# An antibody Fv against a putative bacterial ATP-dependent zinc protease domain-containing protein

Target sequence: MPTNPNPPIVIGWLEKVAFPVWGIKRIVAKIDTGAKTSSIHAENIVEREDGQIEFDVVTSQSERKKDDKLVHIVTPYIRKTSVRSSSGRAQNRYVVKTVMTLGGVEKEIEITLSSRKKMLRRVLIGRTTLSGSFIVDVSQKHIA

Starting Fv, numbered sequentially along each chain: VH: EVKLQESGPSLVKPSQTLSLTCSVTGDSITRNLWSWIRQFPGNRLEYMGFVDYDGKTYYNPSLKSRISITRDTSKNQYYLDLNSVTTEDTAVYYCANRLLKYWGQGTTVTVSS VL: DIELTQSPATLSVTPGNSVSISCRASQSLTQPNGVKLLFWYQQKSHESPRLLIKYASELESGIPSRFSGSGSGTDFTLSINSVETEDLAVYFCQQGYSAPWTFGGGTKLEIK

The two are predicted to dock like this:
Amino acid sequence: MPTNPNPPIVIGWLEKVAFPVWGIKRIVAKIDTGAKTSSIHAENIVEREDGQIEFDVVTSQSERKKDDKLVHIVTPYIRKTSVRSSSGRAQNRYVVKTVMTLGGVEKEIEITLSSRKKMLRRVLIGRTTLSGSFIVDVSQKHIA
Amino acid sequence: EVKLQESGPSLVKPSQTLSLTCSVTGDSITRNLWSWIRQFPGNRLEYMGFVDYDGKTYYNPSLKSRISITRDTSKNQYYLDLNSVTTEDTAVYYCANRLLKYWGQGTTVTVSS
Amino acid sequence: DIELTQSPATLSVTPGNSVSISCRASQSLTQPNGVKLLFWYQQKSHESPRLLIKYASELESGIPSRFSGSGSGTDFTLSINSVETEDLAVYFCQQGYSAPWTFGGGTKLEIK
């Protein structure tokens, strides 16, 4: 049985997170207990022959869309799966590790790169990231 | 609407294991954290522990060596086992979500020989 | 363990009057981000507890507006404005700040 960890912190359904290894100080995330794994919108995804993957994460530095900043990331992937879209075309889905900071908690997480949907929120945080560390109150936002 | 219902025996002999089931309807148990709370004669409430989104558990240190909380996601149920009970474990036992908004009706368990 | 001390233990009131119930914590219940992890519950005879107030001052959906919560640090208050006969119950505070999560000893509200 697990030992009694530090108490999980309460967060809302919409929070600001950081990815310090990637140099991302602040990005809005939807906290989604309906999803098992976390995902992040990534652009320009390229698999390298050395087992690493390159991609860009879109961050905003202002409220204006034209001030969006791209952060370029090169990191090993943990898993690659080939999935079929509704059109029947095969595409790869990559899972990477990184460190997330949320509500003063720093946690190593697994996160899936999403390229095909325009996400209303660029980051979704799923149950495997939440477990052990967070309690979600769906009636709150930006409380962490 | 989320509903919780406790079930199990109402009488348990000292030194035995108290085993309770919470049946959850209206949501999948993987979407929340699920707790056991008990209320002693005289109204004192004690938070016993929870199981989280991924099956990890927290137990009140006062019960740690005796308590186990488990779940069965296919039945949408979670369980309490409390070992080596004494008469001091006589209480009403509640299941609830971790934020304590949804509660079961409670089940009275008496520990007596 | 964080101890919560409620006072008074028993309170008797005529309908229409207002009451306040105190909960004092042995340490601060405020997270670094300012969120206060203090909750209030109502328990009527033969019923399970019902959440009234979350985060010290936020009224739970569906709870009458005559209930309110206030406080900070270690001192918190549940207020019932213009008590109604249906408010006969035991009231508990609960802290969610530090494990194990503890409850106050309860305050019994009696209606005259």

All structures and binding effects here are computed predictions; none was measured.

## VH Tyr53Phe

In the starting design, our reference, VH Tyr53 of CDR-H2 lies against target Thr33, Arg127 and Leu130 and hydrogen-bonds to the backbone of Val136. Replacing it with phenylalanine is predicted to weaken binding. The mutant cannot be placed reliably, but since only the hydroxyl is removed, the lost hydrogen bond is the likely cause.

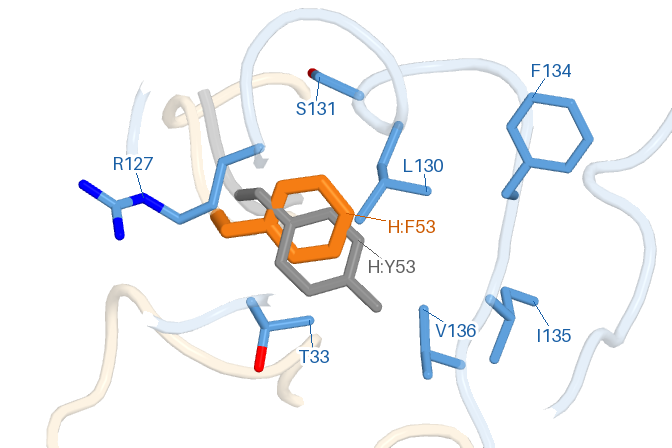
VH Tyr53Phe near Thr33, Arg127, Leu130 and Val136, with the old side chain gray, the new one orange and target residues blue. Dashes in these pictures mark polar contacts in a single prediction; the description keeps to bonds found in a majority of the models.

## VL Ala99Ser

VL Ala99, in CDR-L3, just grazes target Pro7. With serine here, predicted binding is reduced. The model settles on no dependable pose, though a polar hydroxyl may be a poor neighbor for the nonpolar proline ring.

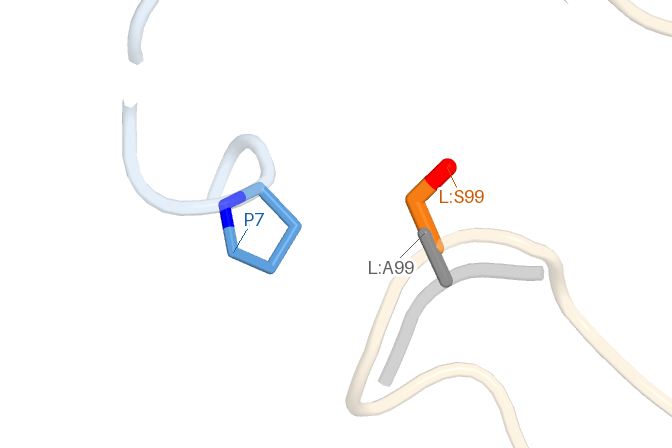
VL Ala99Ser beside target Pro7.

## VL Ser98Gly

The adjacent VL Ser98 also only brushes target Pro7. The glycine mutant outperforms the reference in silico and takes its place. Gly98 makes no consistent contact, and VH Tyr58 loses its contact with target Asn4, so the contacts do not explain the gain.

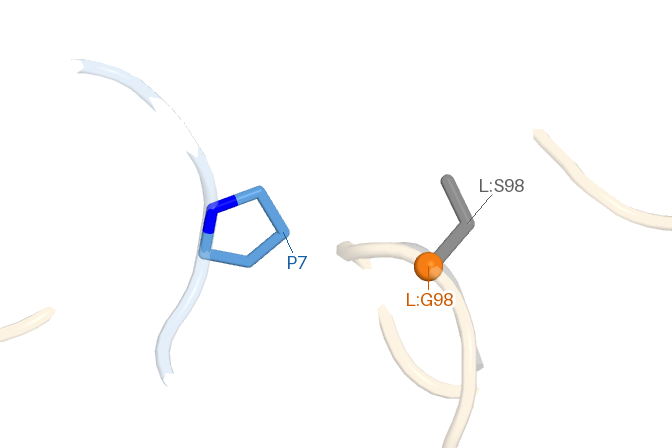
VL Ser98Gly beside target Pro7.

## VH Tyr53Thr

This edit puts a short, branched alcohol in place of the ring that meets target Thr33, Arg127 and Leu130. It is predicted to be very damaging. No trustworthy pose emerges. Threonine keeps a hydroxyl, but is probably too short to carry it to target Val136 or fill the ring's space.

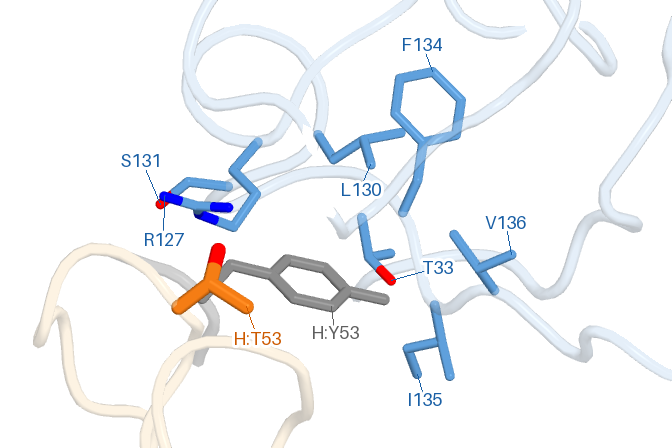
VH Tyr53Thr, overlaid on the reference pose, near target Thr33, Arg127, Leu130 and Val136.

## VH Tyr53Leu

Here an aliphatic side chain replaces the same tyrosine, with its packing and its bond to target Val136. Predicted binding is greatly reduced, and the pose is again uncertain. Since phenylalanine costs less than leucine or threonine, the site seems to need both the ring and the hydroxyl at its tip.

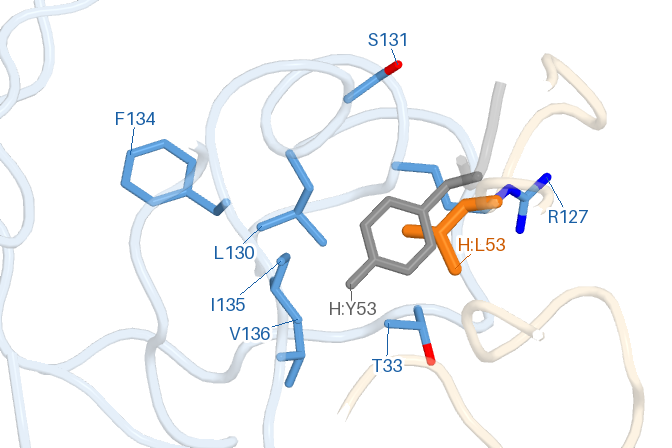
VH Tyr53Leu near target Thr33, Arg127, Leu130 and Val136.

## VH Arg98Gly

VH Arg98, in CDR-H3, rests against target Ile135. Removing its side chain is predicted to strengthen binding greatly, and this mutant becomes the reference. Gly98 itself hardly reaches Ile135, but VH Tyr53 now packs against that residue, while VL Lys54 forms a salt bridge with target Asp137 and VL Tyr55 leans on it. The bulky arginine was probably keeping its neighbors from seating against this target strand.

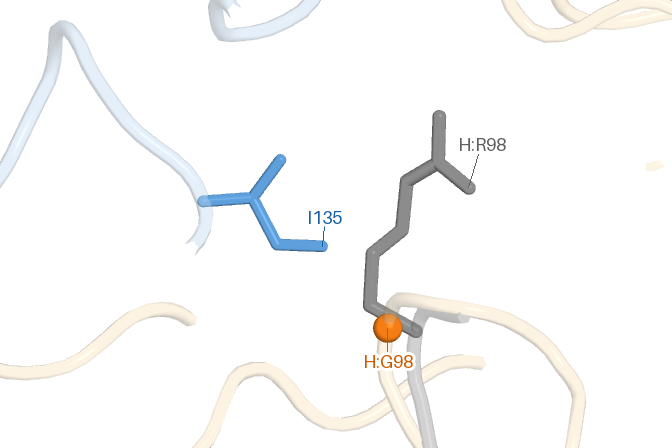
VH Arg98Gly beside target Ile135.

## VL Gly98Asp

VL Gly98, now at the fringe of target Pro7, becomes aspartate. Predicted binding is essentially unchanged, so the reference stays. Aspartate also only skims Pro7, and VH Leu99 picks up target Val10. The position is probably exposed enough to accept a charge, which argues against small size alone explaining glycine's earlier advantage.

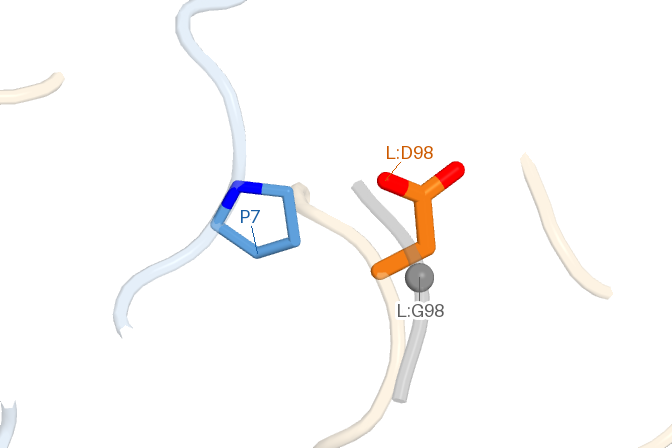
VL Gly98Asp beside target Pro7.

## VL Gln31Gly

VL Gln31, in CDR-L1, lightly touches target Ile9 and Val10. Glycine is predicted to be tolerated, without a gain, and is not kept. It makes no lasting contact; elsewhere, VL Ala99 gains target Pro5 and VL Tyr55 stops packing against Asp137. The glutamine apparently contributes little in this reference.

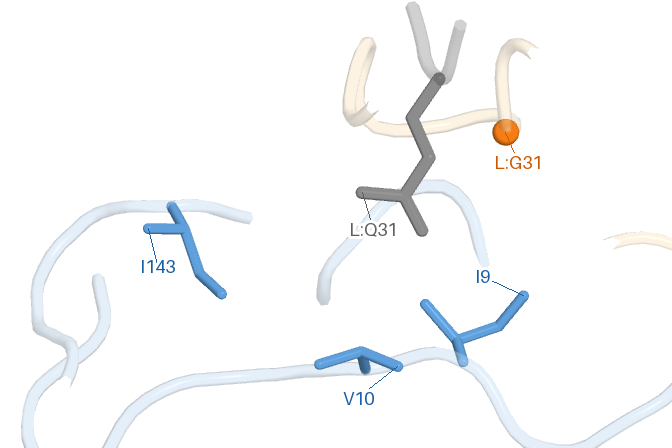
VL Gln31Gly near target Ile9, Val10 and Ile143.

## VL Gln31His and VL Ala99Tyr

Two rings arrive together, replacing VL Gln31, at the edge of target Ile9 and Val10, and VL Ala99, which sits against Pro7. The pair leaves predicted binding about the same, and the reference stands. His31 meets target Ile9 and Tyr99 spreads from Asn4 to Pro8, while VL Tyr55 loses its packing on Asp137. Broader coverage of this presumably flexible N-terminal segment need not pay, although the two edits could offset each other.

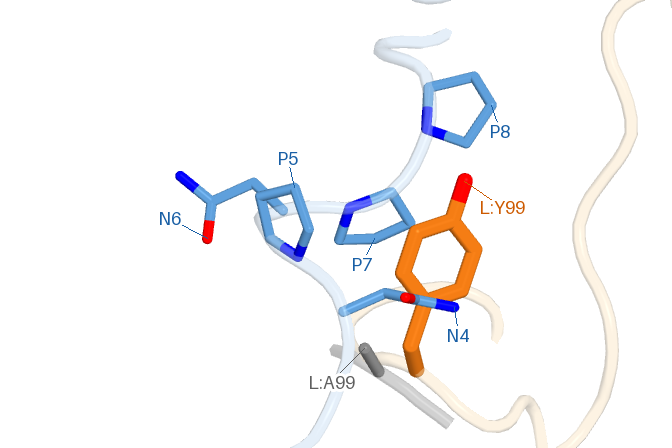
VL Ala99Tyr along target Asn4 to Pro8.

## VH Asp54Tyr and VL Tyr55Phe

VH Asp54, in CDR-H2, barely reaches target Arg127, Thr128 and Ser131. VL Tyr55, in CDR-L2, contacts target Val10, Asp137 and Gln140 and hydrogen-bonds to Asp137. The double mutant underperforms in silico. The new VH tyrosine meets target Lys36 and Thr128, but VL Phe55 keeps only Val10 and Gln140, and VL Trp101 loses Pro8. The missing bond to Asp137 is a plausible cause, though neither edit is tested alone.

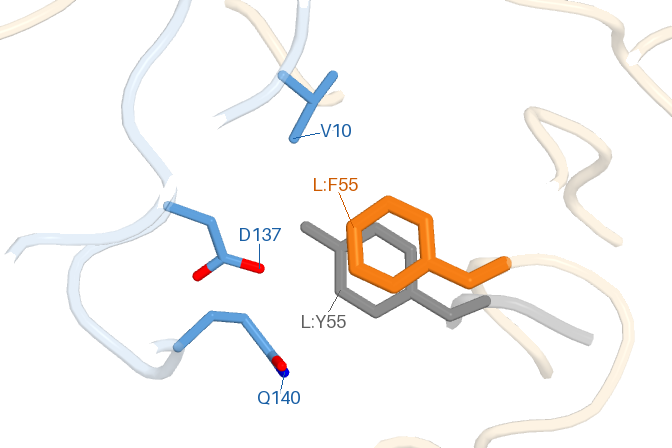
VL Tyr55Phe near target Val10, Asp137 and Gln140.

## VH Tyr58His and VL Tyr55Met

VH Tyr58, in CDR-H2, lies against target Asn4 in the current reference, and VL Tyr55 is bonded to Asp137. Together, these edits are predicted to weaken binding. His58 keeps Asn4, whereas Met55 only grazes target Val10 and Asp137; VH Leu99 gains Val10, and VL Trp101 again loses Pro8. Both mutants lacking VL Tyr55 fare worse, which suggests that its hydroxyl matters, though each carries a second edit.

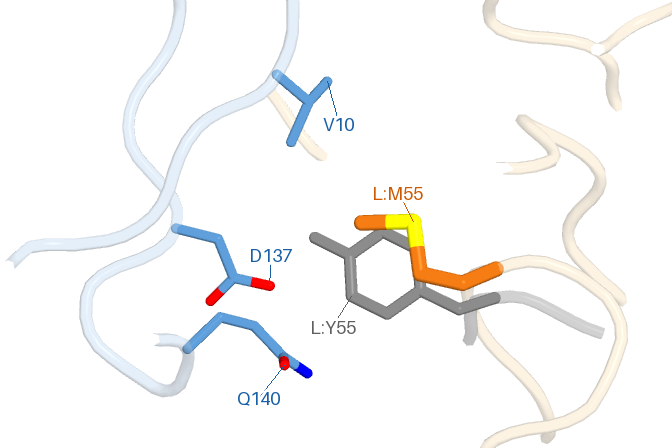
VL Tyr55Met near target Val10, Asp137 and Gln140.

## VH Lys101Glu and VL Ala99Leu

VH Lys101, in CDR-H3, has no persistent target contact, while VL Ala99 sits against target Pro7. The combination is predicted to be advantageous, and both edits enter the reference. VL Leu99 covers target Pro7 and Pro8, and VH Leu99 gains Val10, although VL Lys54 loses its hydrogen bond to Ser139. Glu101 lies near the like-charged target Asp137, which ordinarily would be unfavorable. Leucine's nonpolar fit to the prolines is an appealing explanation, but the credit cannot be assigned to either edit.

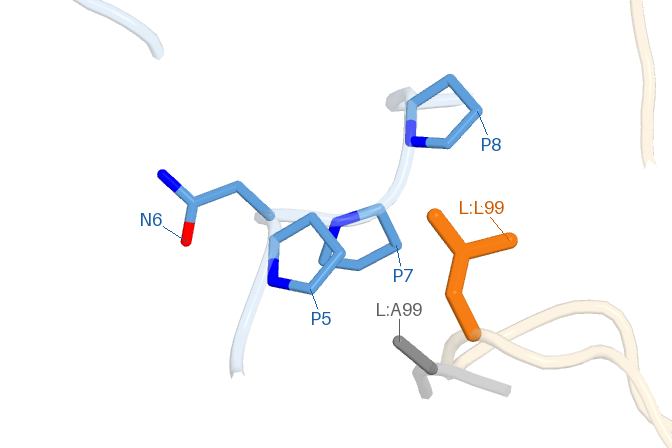
VL Ala99Leu along target Pro5 to Pro8.

## VL Val35Ile

VL Val35, in CDR-L1, touches target Ile143. Adding one carbon leaves predicted binding about where it was, and valine stays. Isoleucine makes the same contact, while VH Leu99 loses target Val10. Either branched hydrophobic side chain seems to serve.

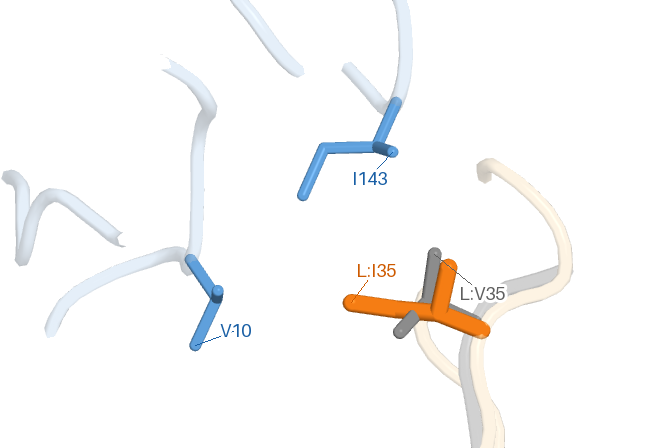
VL Val35Ile near target Val10 and Ile143.

## VH Gly98Arg

This edit restores arginine where VH Gly98 scarcely touches target Ile135. Predicted binding is reduced, and glycine is retained. Arginine makes attractive contacts, packing against target Ile135 and Val136, hydrogen-bonding to the Val136 backbone and forming a salt bridge with Asp137. VH Asp54 also gains target Thr128, and VL Lys54 regains Ser139. However, VL Leu99 loses Pro7, and VL Trp101 trades Pro8 for Ile135. As before, arginine's bulk seems to disturb its neighbors, costing more than its own contacts earn.

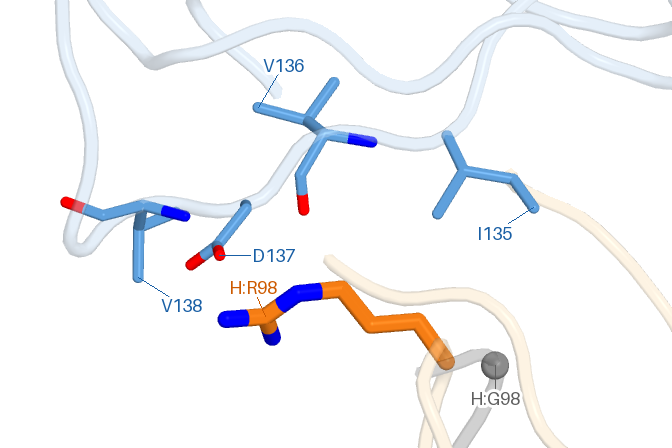
VH Gly98Arg beside target Ile135, Val136, Asp137 and Val138.

## The best design

The best design carries VH Arg98Gly, VH Lys101Glu, VL Ser98Gly and VL Ala99Leu. Its predicted binding is greatly improved over the start, and its interface is modelled with confidence.

Its sequence: VH: EVKLQESGPSLVKPSQTLSLTCSVTGDSITRNLWSWIRQFPGNRLEYMGFVDYDGKTYYNPSLKSRISITRDTSKNQYYLDLNSVTTEDTAVYYCANGLLEYWGQGTTVTVSS VL: DIELTQSPATLSVTPGNSVSISCRASQSLTQPNGVKLLFWYQQKSHESPRLLIKYASELESGIPSRFSGSGSGTDFTLSINSVETEDLAVYFCQQGYGLPWTFGGGTKLEIK

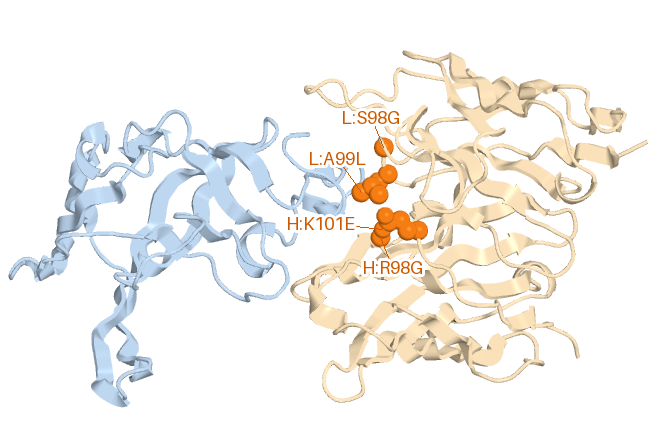
The whole final complex, with the target pale blue, the binder pale orange and side chains that differ from the start as orange spheres.

## What this target wants from a binder

The predictions favor an interface built around the target strand from Ile135 to Asp137. VH 53 needs tyrosine, with its ring against target Thr33, Arg127, Leu130 and Ile135 and its hydroxyl apparently reaching the Val136 backbone. Glycine at VH 98 seems to leave room for that fit. Target Asp137 is met by the positive charge of VL Lys54 and a hydrogen bond from VL Tyr55, which is probably best kept.

Nonpolar side chains cover the flanks: VL Leu99 on target Pro7 and Pro8, and valine or isoleucine at VL 35 on Ile143. VH Asp52 bonds to target Ser131 and Gly132, and VH Leu99 spans Val10, Ile135 and Asp137, but neither is tested by an edit. VL 31 appears permissive, and VL 98 accepts glycine or aspartate.

The models disfavor phenylalanine, leucine or threonine at VH 53, arginine at VH 98 and serine at VL 99. They also caution against judging a side chain by its own contacts, since its effect on its neighbors may matter more.